# Nanobody design against a bacterial DUF5069 domain-containing protein

The target is a DUF5069 domain-containing protein from bacteria.

Target sequence: MDLRTSRPRSPYATVGGIRFLPRTIDKMRAHLSGTAGDYVAHTGASRTIFRLFGISSGTFEEIVKANQTDEEILVALMGVKKLTPAEIDRFSNGLFMRVACWWLRNDCDPS

Starting nanobody, numbered sequentially rather than by an antibody scheme: QVQLQESGGGLVMTGGSLRLSCAVSGRTSSTGFYAWFRQAPGKEREFVSGMFPFDDKTYSADSVKDRFTISRDKTKNTVYLQMNSLKPEDTAVYYCAAMGLSGYDSDDLEGLFQYWGQGTQVTVSS

Predicted complex (target, then binder):
Amino acid sequence: MDLRTSRPRSPYATVGGIRFLPRTIDKMRAHLSGTAGDYVAHTGASRTIFRLFGISSGTFEEIVKANQTDEEILVALMGVKKLTPAEIDRFSNGLFMRVACWWLRNDCDPS
Amino acid sequence: QVQLQESGGGLVMTGGSLRLSCAVSGRTSSTGFYAWFRQAPGKEREFVSGMFPFDDKTYSADSVKDRFTISRDKTKNTVYLQMNSLKPEDTAVYYCAAMGLSGYDSDDLEGLFQYWGQGTQVTVSS
């Protein structure tokens, strides 16, 4: 993915019910390809995903590097820390995520 | 540029009420989410209540959820915090804050807010 000429997925998008995860994956994929532009994959709001799974940004990078699909990445993440539906709901529908998604609502791929 | 100015703080007895006001001036069309934060002596600043400009939905910390109400008067560019049933634990400096449309990337809620008032002291005596 080339984020110098396109935008990542919506912050509201989910994989496995986990909001923000598709956007975080897009930024990391662009980083791995050297095409992140002004997007930062290892810091900022992306750190909430790393914290949710109890991993470093470097571990997230290796998981994204080793897997081709969002679903494979989610399986790998759940292999590190399995999240309950309640934990997913608290993360995806919590106050931080609602405010962050509103902030980023227009900085995304329209599709 | 946006400026925020709080008012309405003061000394109040336990069980009393106060209404804080936050006058918003400058390029108000460049702000979105409005919030109140507070900081008690020796503690980190914490979220109290917030609201989006585009719907009636509000958010409050669990400790104040049934006692404090945030609201906005768009014609006066003013954000309010109605504080009822006040407790000594509510003693703090209260800050009005606003997110800008180009806010800061952050992994915590406080860090998303670009604009801050100077704060107003609320003291709840027993």
């Amino acid at each position: 993915m080339d984020l110098r000429t396109s935008r990542p997925r919506s912050p509201y998008a989910t994989v496995g019910g986990i909001r923000f995860l598709p956007r975080t994956i897009d930024k990391m994929r662009a980083h791995l390809s050297g095409t992140a532009g002004d997007y930062v994959a290892h810091t900022g709001a992306s750190r909430t995903i790393f914290r949710l799974f109890g991993i470093s940004s470097g571990t997230f990078e290796e998981i994204v590097k080793a897997n081709q699909t969002d679903e494979e990445i989610l399986v790998a993440l759940m292999g590190v820390k399995k999240l309950t539906p309640a934990e997913i709901d608290r993360f995806s529908n919590g106050l931080f995520m609602r405010v962050a998604c509103w902030w980023l609502r227009n900085d995304c791929d329209p599709s | 540029q946006v400026q925020l100015q709080e008012s309405g703080g003061g000394l109040v007895m336990t069980g009393g009420s106060l209404r804080l006001s936050c006058a918003v001036s400058g390029r108000t069309s460049s702000t979105g989410f409005y919030a109140w934060f507070r900081q008690a002596p020796g503690k980190e600043r914490e979220f109290v209540s917030g609201m989006f400009p585009f719907d009636d939905k509000t958010y409050s910390a669990d400790s104040v959820k049934d006692r404090f109400t945030i609201s906005r008067d768009k014609t006066k560019n003013t954000v309010y915090l109605q504080m009822n049933s006040l407790k000594p634990e509510d003693t703090a400096v209260y800050y009005c804050a606003a997110m800008g449309l180009s806010g800061y990337d952050s992994d915590d809620l406080e860090g998303l807010f670009q604009y801050w008032g100077q704060g107003t002291q609320v003291t709840v005596s027993s």

All structures and effects on binding are computed rather than measured, with each outcome reflecting how a structure prediction model rates the interface.

## CDR3 and CDR1 along the target's helices and loop

The first candidate, S106R/L109D, ranks far lower than the starting design, which remains the template (the best design so far, on which each candidate is built). In the template's CDR3, Ser106 forms a backbone-to-backbone hydrogen bond with target Ala45, and Leu109 rests against target Leu95 and Val99. The candidate cannot be placed reliably on the target. Burying a carboxylate among those nonpolar side chains is a plausible cost, although the bulky arginine may also contribute.

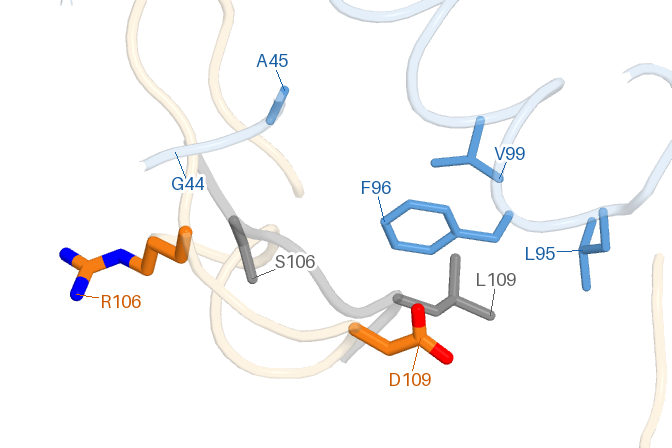
S106R/L109D, with old side chains in gray, new ones in orange, and target Gly44, Ala45, Leu95, Phe96 and Val99 in blue. Here and below, any dashes link polar atoms that lie close in one sampled model; only those that persist from model to model count as bonds in the text.

With G100S/L109I, predicted affinity falls sharply. Binder Gly100 only grazes target Trp103, and no dependable pose shows what serine does there. Isoleucine keeps position 109 hydrophobic but branches closer to the backbone, so either the fit against target Leu95 and Val99 or the loop's need for glycine may be exacting.

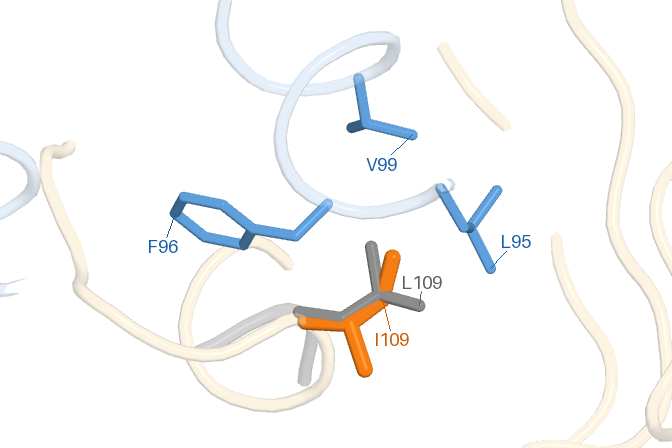
L109I beside target Leu95, Phe96 and Val99.

G32R/G100P is expected to reduce affinity. The two binder glycines lightly touch target Trp102 and Trp103, respectively, while the candidate's placement is uncertain. Arginine adds bulk and proline restricts the backbone, and either could disturb how the loops approach these tryptophans.

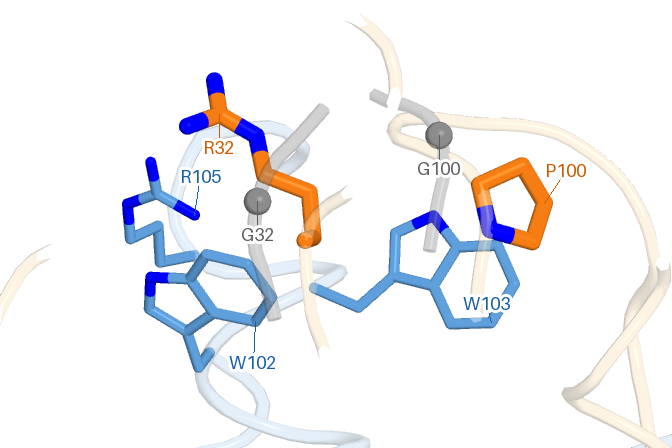
G32R/G100P near target Trp102, Trp103 and Arg105.

Predicted affinity decreases greatly for F33W/L112V. In the template, Phe33 of CDR1 meets target Val99, and Leu112 of CDR3 covers target Phe96, Val99 and Trp103. No trustworthy pose emerges. Valine may be too short to span that hydrophobic patch, or tryptophan too large at position 33.

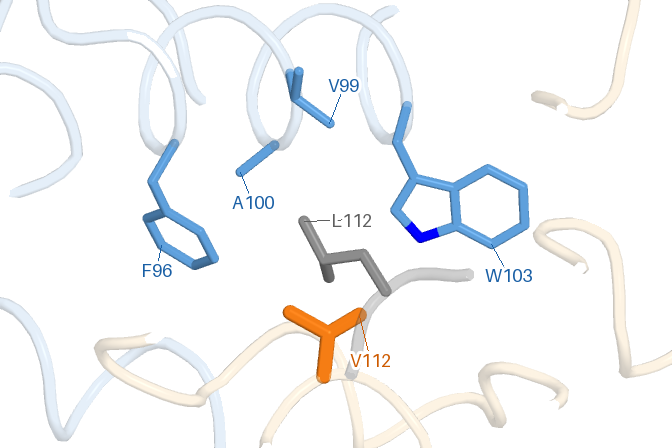
L112V facing target Phe96, Val99, Ala100 and Trp103.

## Around the target's arginines and tryptophans

K57S/L112F ranks higher and becomes the template. In CDR2, Lys57 holds a positive charge close to target Arg98, whereas serine hydrogen bonds to that arginine. Binder Phe112 keeps the leucine's partners and also reaches target Ala100. Elsewhere, binder Phe33 gains contact with target Leu95, while binder Phe52 packs against target Arg98 and binder Tyr59 hydrogen bonds to it. Relief of charge repulsion and fuller hydrophobic coverage are both reasonable explanations, and this pair cannot separate them.

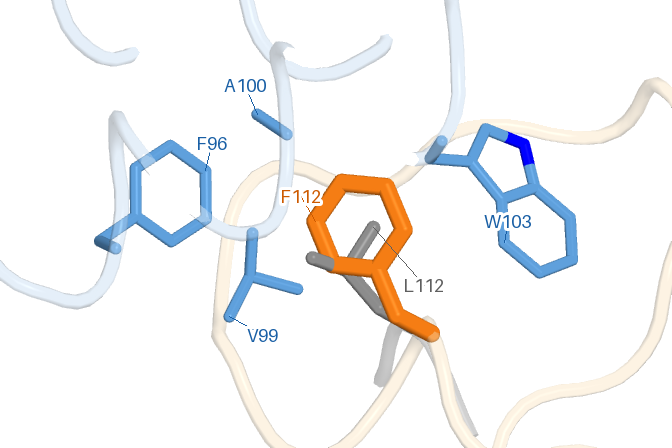
L112F facing target Phe96, Val99, Ala100 and Trp103.

The single edit D107H makes predicted affinity fall steeply. Asp107 in CDR3 forms salt bridges with target Arg47 and Arg51. Histidine lies against target Gly44 and Arg47 and retains the backbone hydrogen bond to Arg51, but both salt bridges disappear. With no other edit involved, this is good evidence that the arginine pair favors a negative charge.

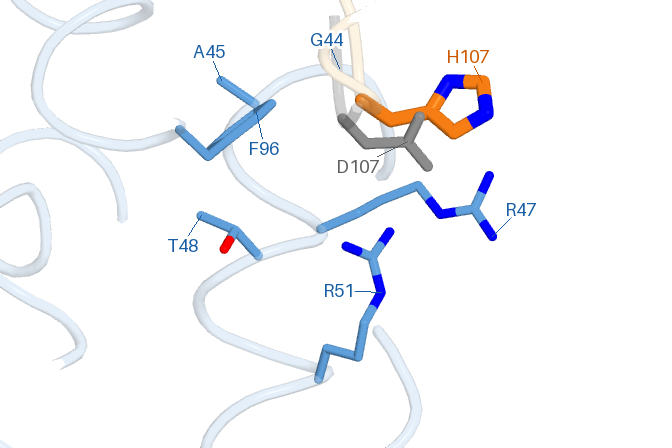
D107H among target Gly44, Ala45, Arg47, Thr48 and Arg51.

Y104F/D105L/F112W ranks much lower. In the template, the Tyr104 backbone hydrogen bonds to target Trp103, and Asp105 contacts target Gly44 and Leu104 while hydrogen bonding to the backbone of target Ala45. A leucine side chain cannot make that bond, and tryptophan may overfill the site of binder Phe112. These remain inferences, since the candidate has no reliable pose.

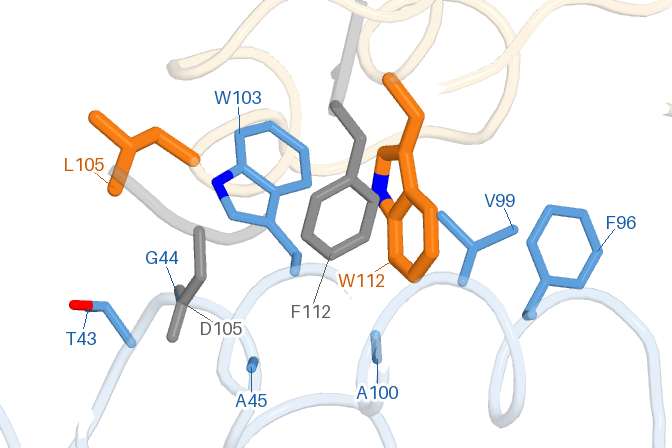
D105L/F112W with target Gly44, Ala45, Phe96, Val99, Ala100 and Trp103.

Predicted affinity rises with T31I/L101P, and both edits are carried forward. Thr31 in CDR1 has no consistent partner, while isoleucine just reaches target Trp102. Binder Pro101 skims target Trp102 and Trp103, as the leucine does. Binder Asp105 gains packing with target Trp103, but binder Phe52 and Met99 lose theirs with target Trp102 and Trp103, respectively. These mixed changes do not explain the gain, though proline might steady CDR3.

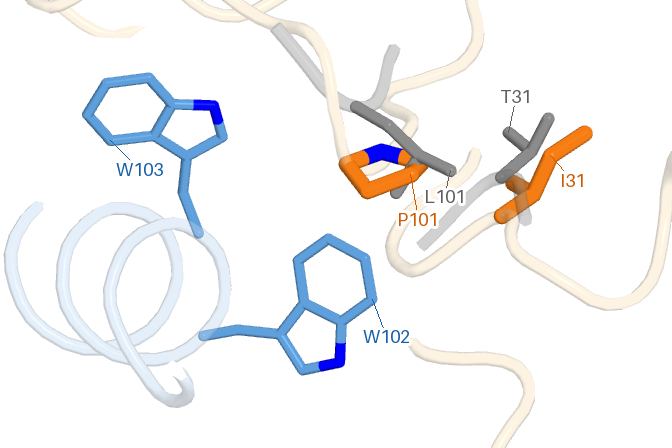
T31I/L101P next to target Trp102 and Trp103.

Y104G/D107G is expected to reduce affinity substantially. Binder position 104 stays in marginal contact with target Trp103. Gly107 makes backbone hydrogen bonds with target Gly44 and Arg51 but gives up the aspartate's salt bridge to Arg47. Among other shifts, binder Asp105 gains a salt bridge to target Lys27, and binder Asp55 loses one to target Arg98. The new contacts apparently fail to offset the lost ones, and two extra glycines may loosen the loop.

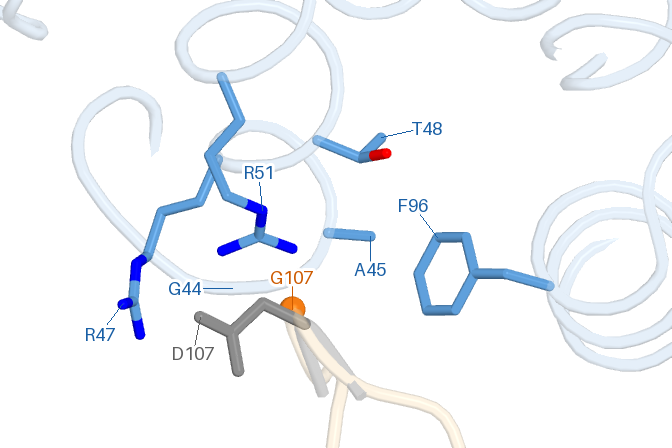
D107G among target Gly44, Ala45, Arg47, Thr48 and Arg51.

For D107V/F112Y, predicted affinity decreases sharply. The complex is too uncertain to show new contacts, but valine cannot replace the salt bridge from binder Asp107 to target Arg47. Tyrosine also brings a hydroxyl toward the nonpolar patch of target Phe96, Val99, Ala100 and Trp103, which may be a further cost.

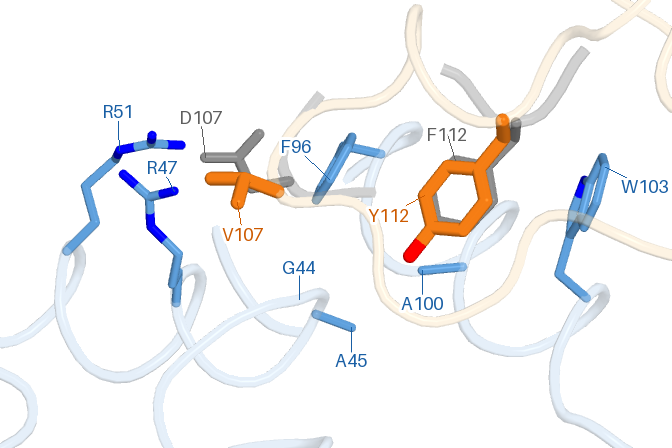
D107V/F112Y with target Arg47, Arg51, Phe96, Ala100 and Trp103.

G32A/S57Y ranks far below the template. Binder Ala32 packs against target Trp102 more closely than glycine does, and binder Phe52 and Met99 recover their tryptophan contacts. However, Tyr57 loses the serine's light contact with target Arg98, which also loses its packing with binder Phe52 and its salt bridge with binder Asp55. Disruption around that arginine may outweigh the added packing.

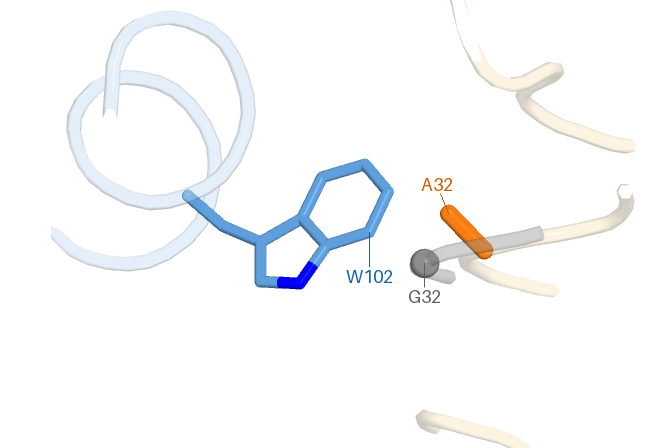
G32A beside target Trp102.

## CDR2 and CDR3 across the target's helical surface

On its own, D108S is expected to enhance affinity, and it joins the template. Both aspartate and serine at this CDR3 position merely brush target Phe96. The differences appear nearby, where binder Met99 packs against target Trp103 and the backbone of binder Gly100 hydrogen bonds to it. Removing a charge from the edge of the hydrophobic patch may let the loop settle more closely.

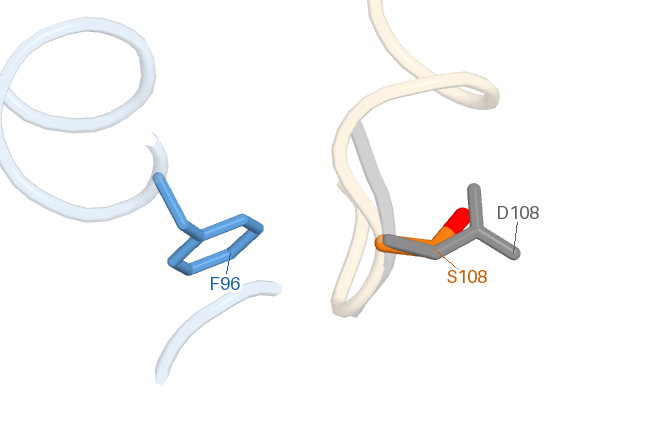
D108S beside target Phe96.

Y59V brings a large fall in predicted affinity. Tyr59 in CDR2 lies against target Leu95 and Arg98 and hydrogen bonds to the arginine, whereas valine reaches only Leu95. Binder Phe33 also loses contact with target Leu95, and binder Gly100 loses its bond to target Trp103. This position seems to need the tyrosine's reach and polar tip as well as a nonpolar surface.

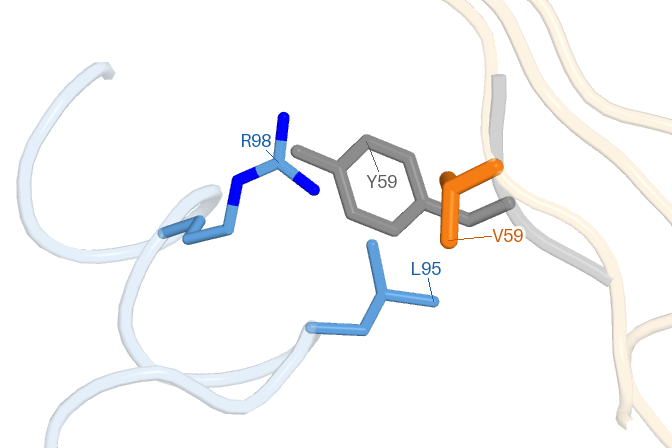
Y59V facing target Leu95 and Arg98.

Y104N/D107N ranks lower. Binder Asn104 grazes target Trp103 much as tyrosine does. Asn107 still rests on target Arg47 but loses the salt bridges to Arg47 and Arg51 and the backbone hydrogen bond to Arg51. The bond from binder Gly100 to target Trp103 also goes. Because asparagine closely matches aspartate in shape, the result again suggests that charge matters at 107, although Y104N may share responsibility.

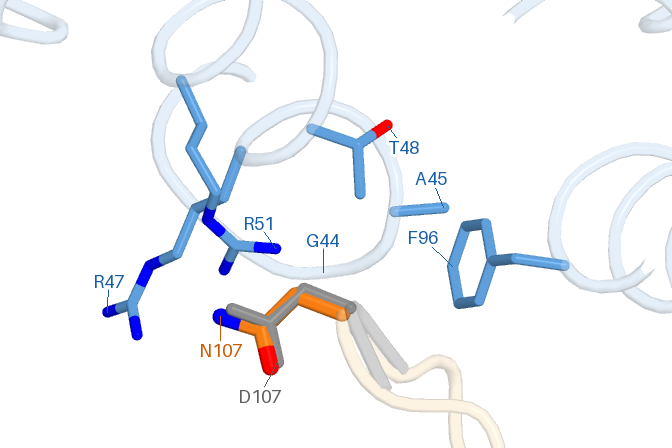
D107N among target Gly44, Ala45, Arg47, Thr48 and Arg51.

With F54L/G100D/D105A, predicted affinity decreases by a wide margin. Binder Leu54 loses the phenylalanine's contact with target Trp102, and Asp100 lacks the glycine's backbone bond to target Trp103. Ala105 keeps target Leu104 but loses target Gly44 and the hydrogen bond to Ala45, as does binder Ser106 for its own bond to Ala45. New packing between binder Pro101 and target Trp102 seems insufficient to offset losses spread across all three sites.

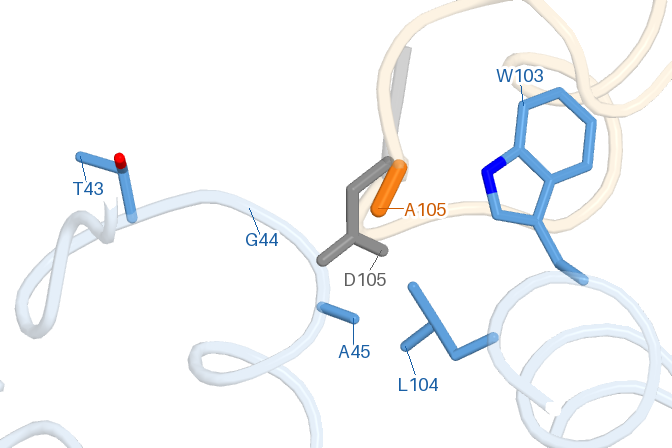
D105A near target Thr43, Gly44, Ala45, Trp103 and Leu104.

Predicted affinity increases greatly with F54D/S106T/F113M, which becomes the template. In CDR2, Asp54 trades the phenylalanine's packing against target Trp102 for a salt bridge with target Arg98. Binder Thr106 preserves the backbone bond to target Ala45, and position 113 has no steady partner before or after. Binder Asp107 loses its backbone bond to target Arg51. The new charge pair is the most visible explanation, but the other two edits could contribute by shaping CDR3.

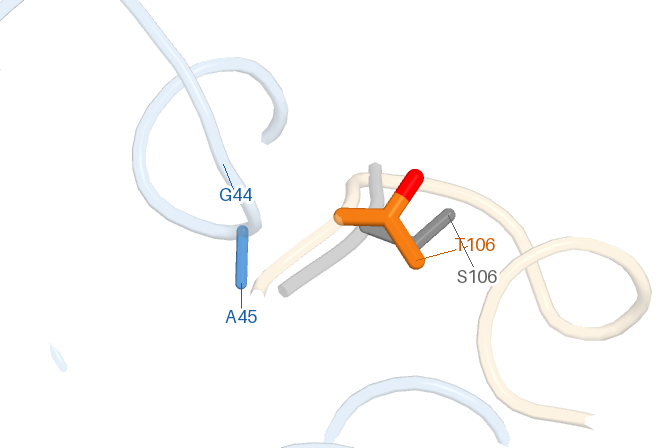
S106T beside target Gly44 and Ala45.

D54A/Y104K/F112M is expected to reduce affinity, so the template stands. Binder Ala54 loses the salt bridge to target Arg98, Lys104 remains at the fringe of target Trp103, and Met112 keeps all of the phenylalanine's partners. Binder Gly100 also loses its bond to target Trp103, and binder Asp105 its contact with target Leu104. The result fits a useful role for Asp54 without isolating it.

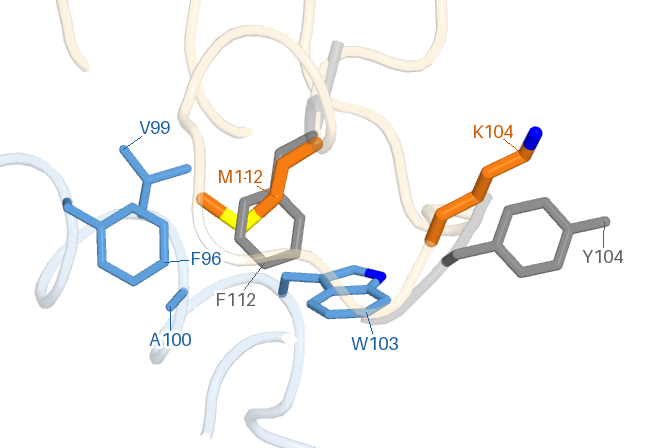
Y104K/F112M with target Phe96, Val99, Ala100 and Trp103.

## The whole interface

The best design carries T31I/F54D/K57S/L101P/S106T/D108S/L112F/F113M. It ranks far higher than the starting nanobody, and its interface is predicted with confidence.

Final sequence: QVQLQESGGGLVMTGGSLRLSCAVSGRTSSIGFYAWFRQAPGKEREFVSGMFPDDDSTYSADSVKDRFTISRDKTKNTVYLQMNSLKPEDTAVYYCAAMGPSGYDTDSLEGFMQYWGQGTQVTVSS

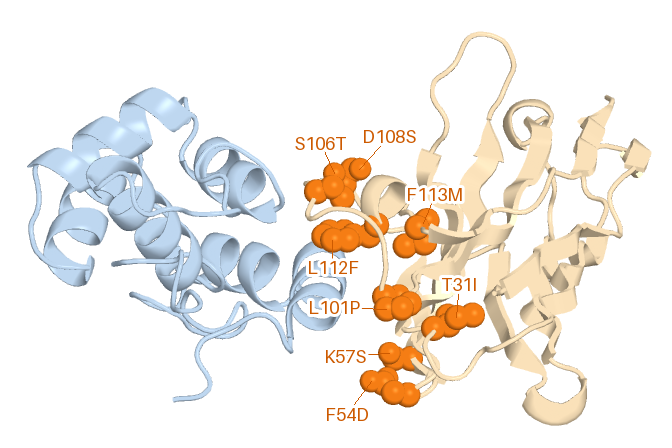
The final complex, with the target in pale blue, the binder in pale orange, and side chains that differ from the start as orange spheres.

The predictions favor a hydrophobic center over target Leu95, Phe96, Val99, Ala100, Trp102 and Trp103. The binder supplies it with Phe33, framework Phe47, Phe52, Met99, Leu109 and Phe112. Shape appears to matter: candidates with isoleucine or aspartate at 109, or valine, tryptophan, tyrosine or methionine at 112, all rank lower, though each carries other edits.

Around that center, the predictions favor acidic and hydrogen-bonding partners for the target's arginines. Binder Asp107 pairs with target Arg47 and Arg51, while binder Asp54, Asp55, Ser57 and Tyr59 surround target Arg98. Single edits give the firmest support to keeping Asp107 and Tyr59. Negative charge seems useful where it has a partner, since neutral serine is preferred to aspartate at binder position 108, beside target Phe96.

The favored CDR3 also holds the backbone of target Ala45 through Asp105 and the Thr106 backbone, and bonds to target Trp103 through the Gly100 backbone. The predictions argue against removing the charge at binder position 107 or shortening Tyr59 to valine. More tentatively, they disfavor lysine or tyrosine at 57, a nonpolar residue at 105, and replacing the binder's glycines at 32 and 100.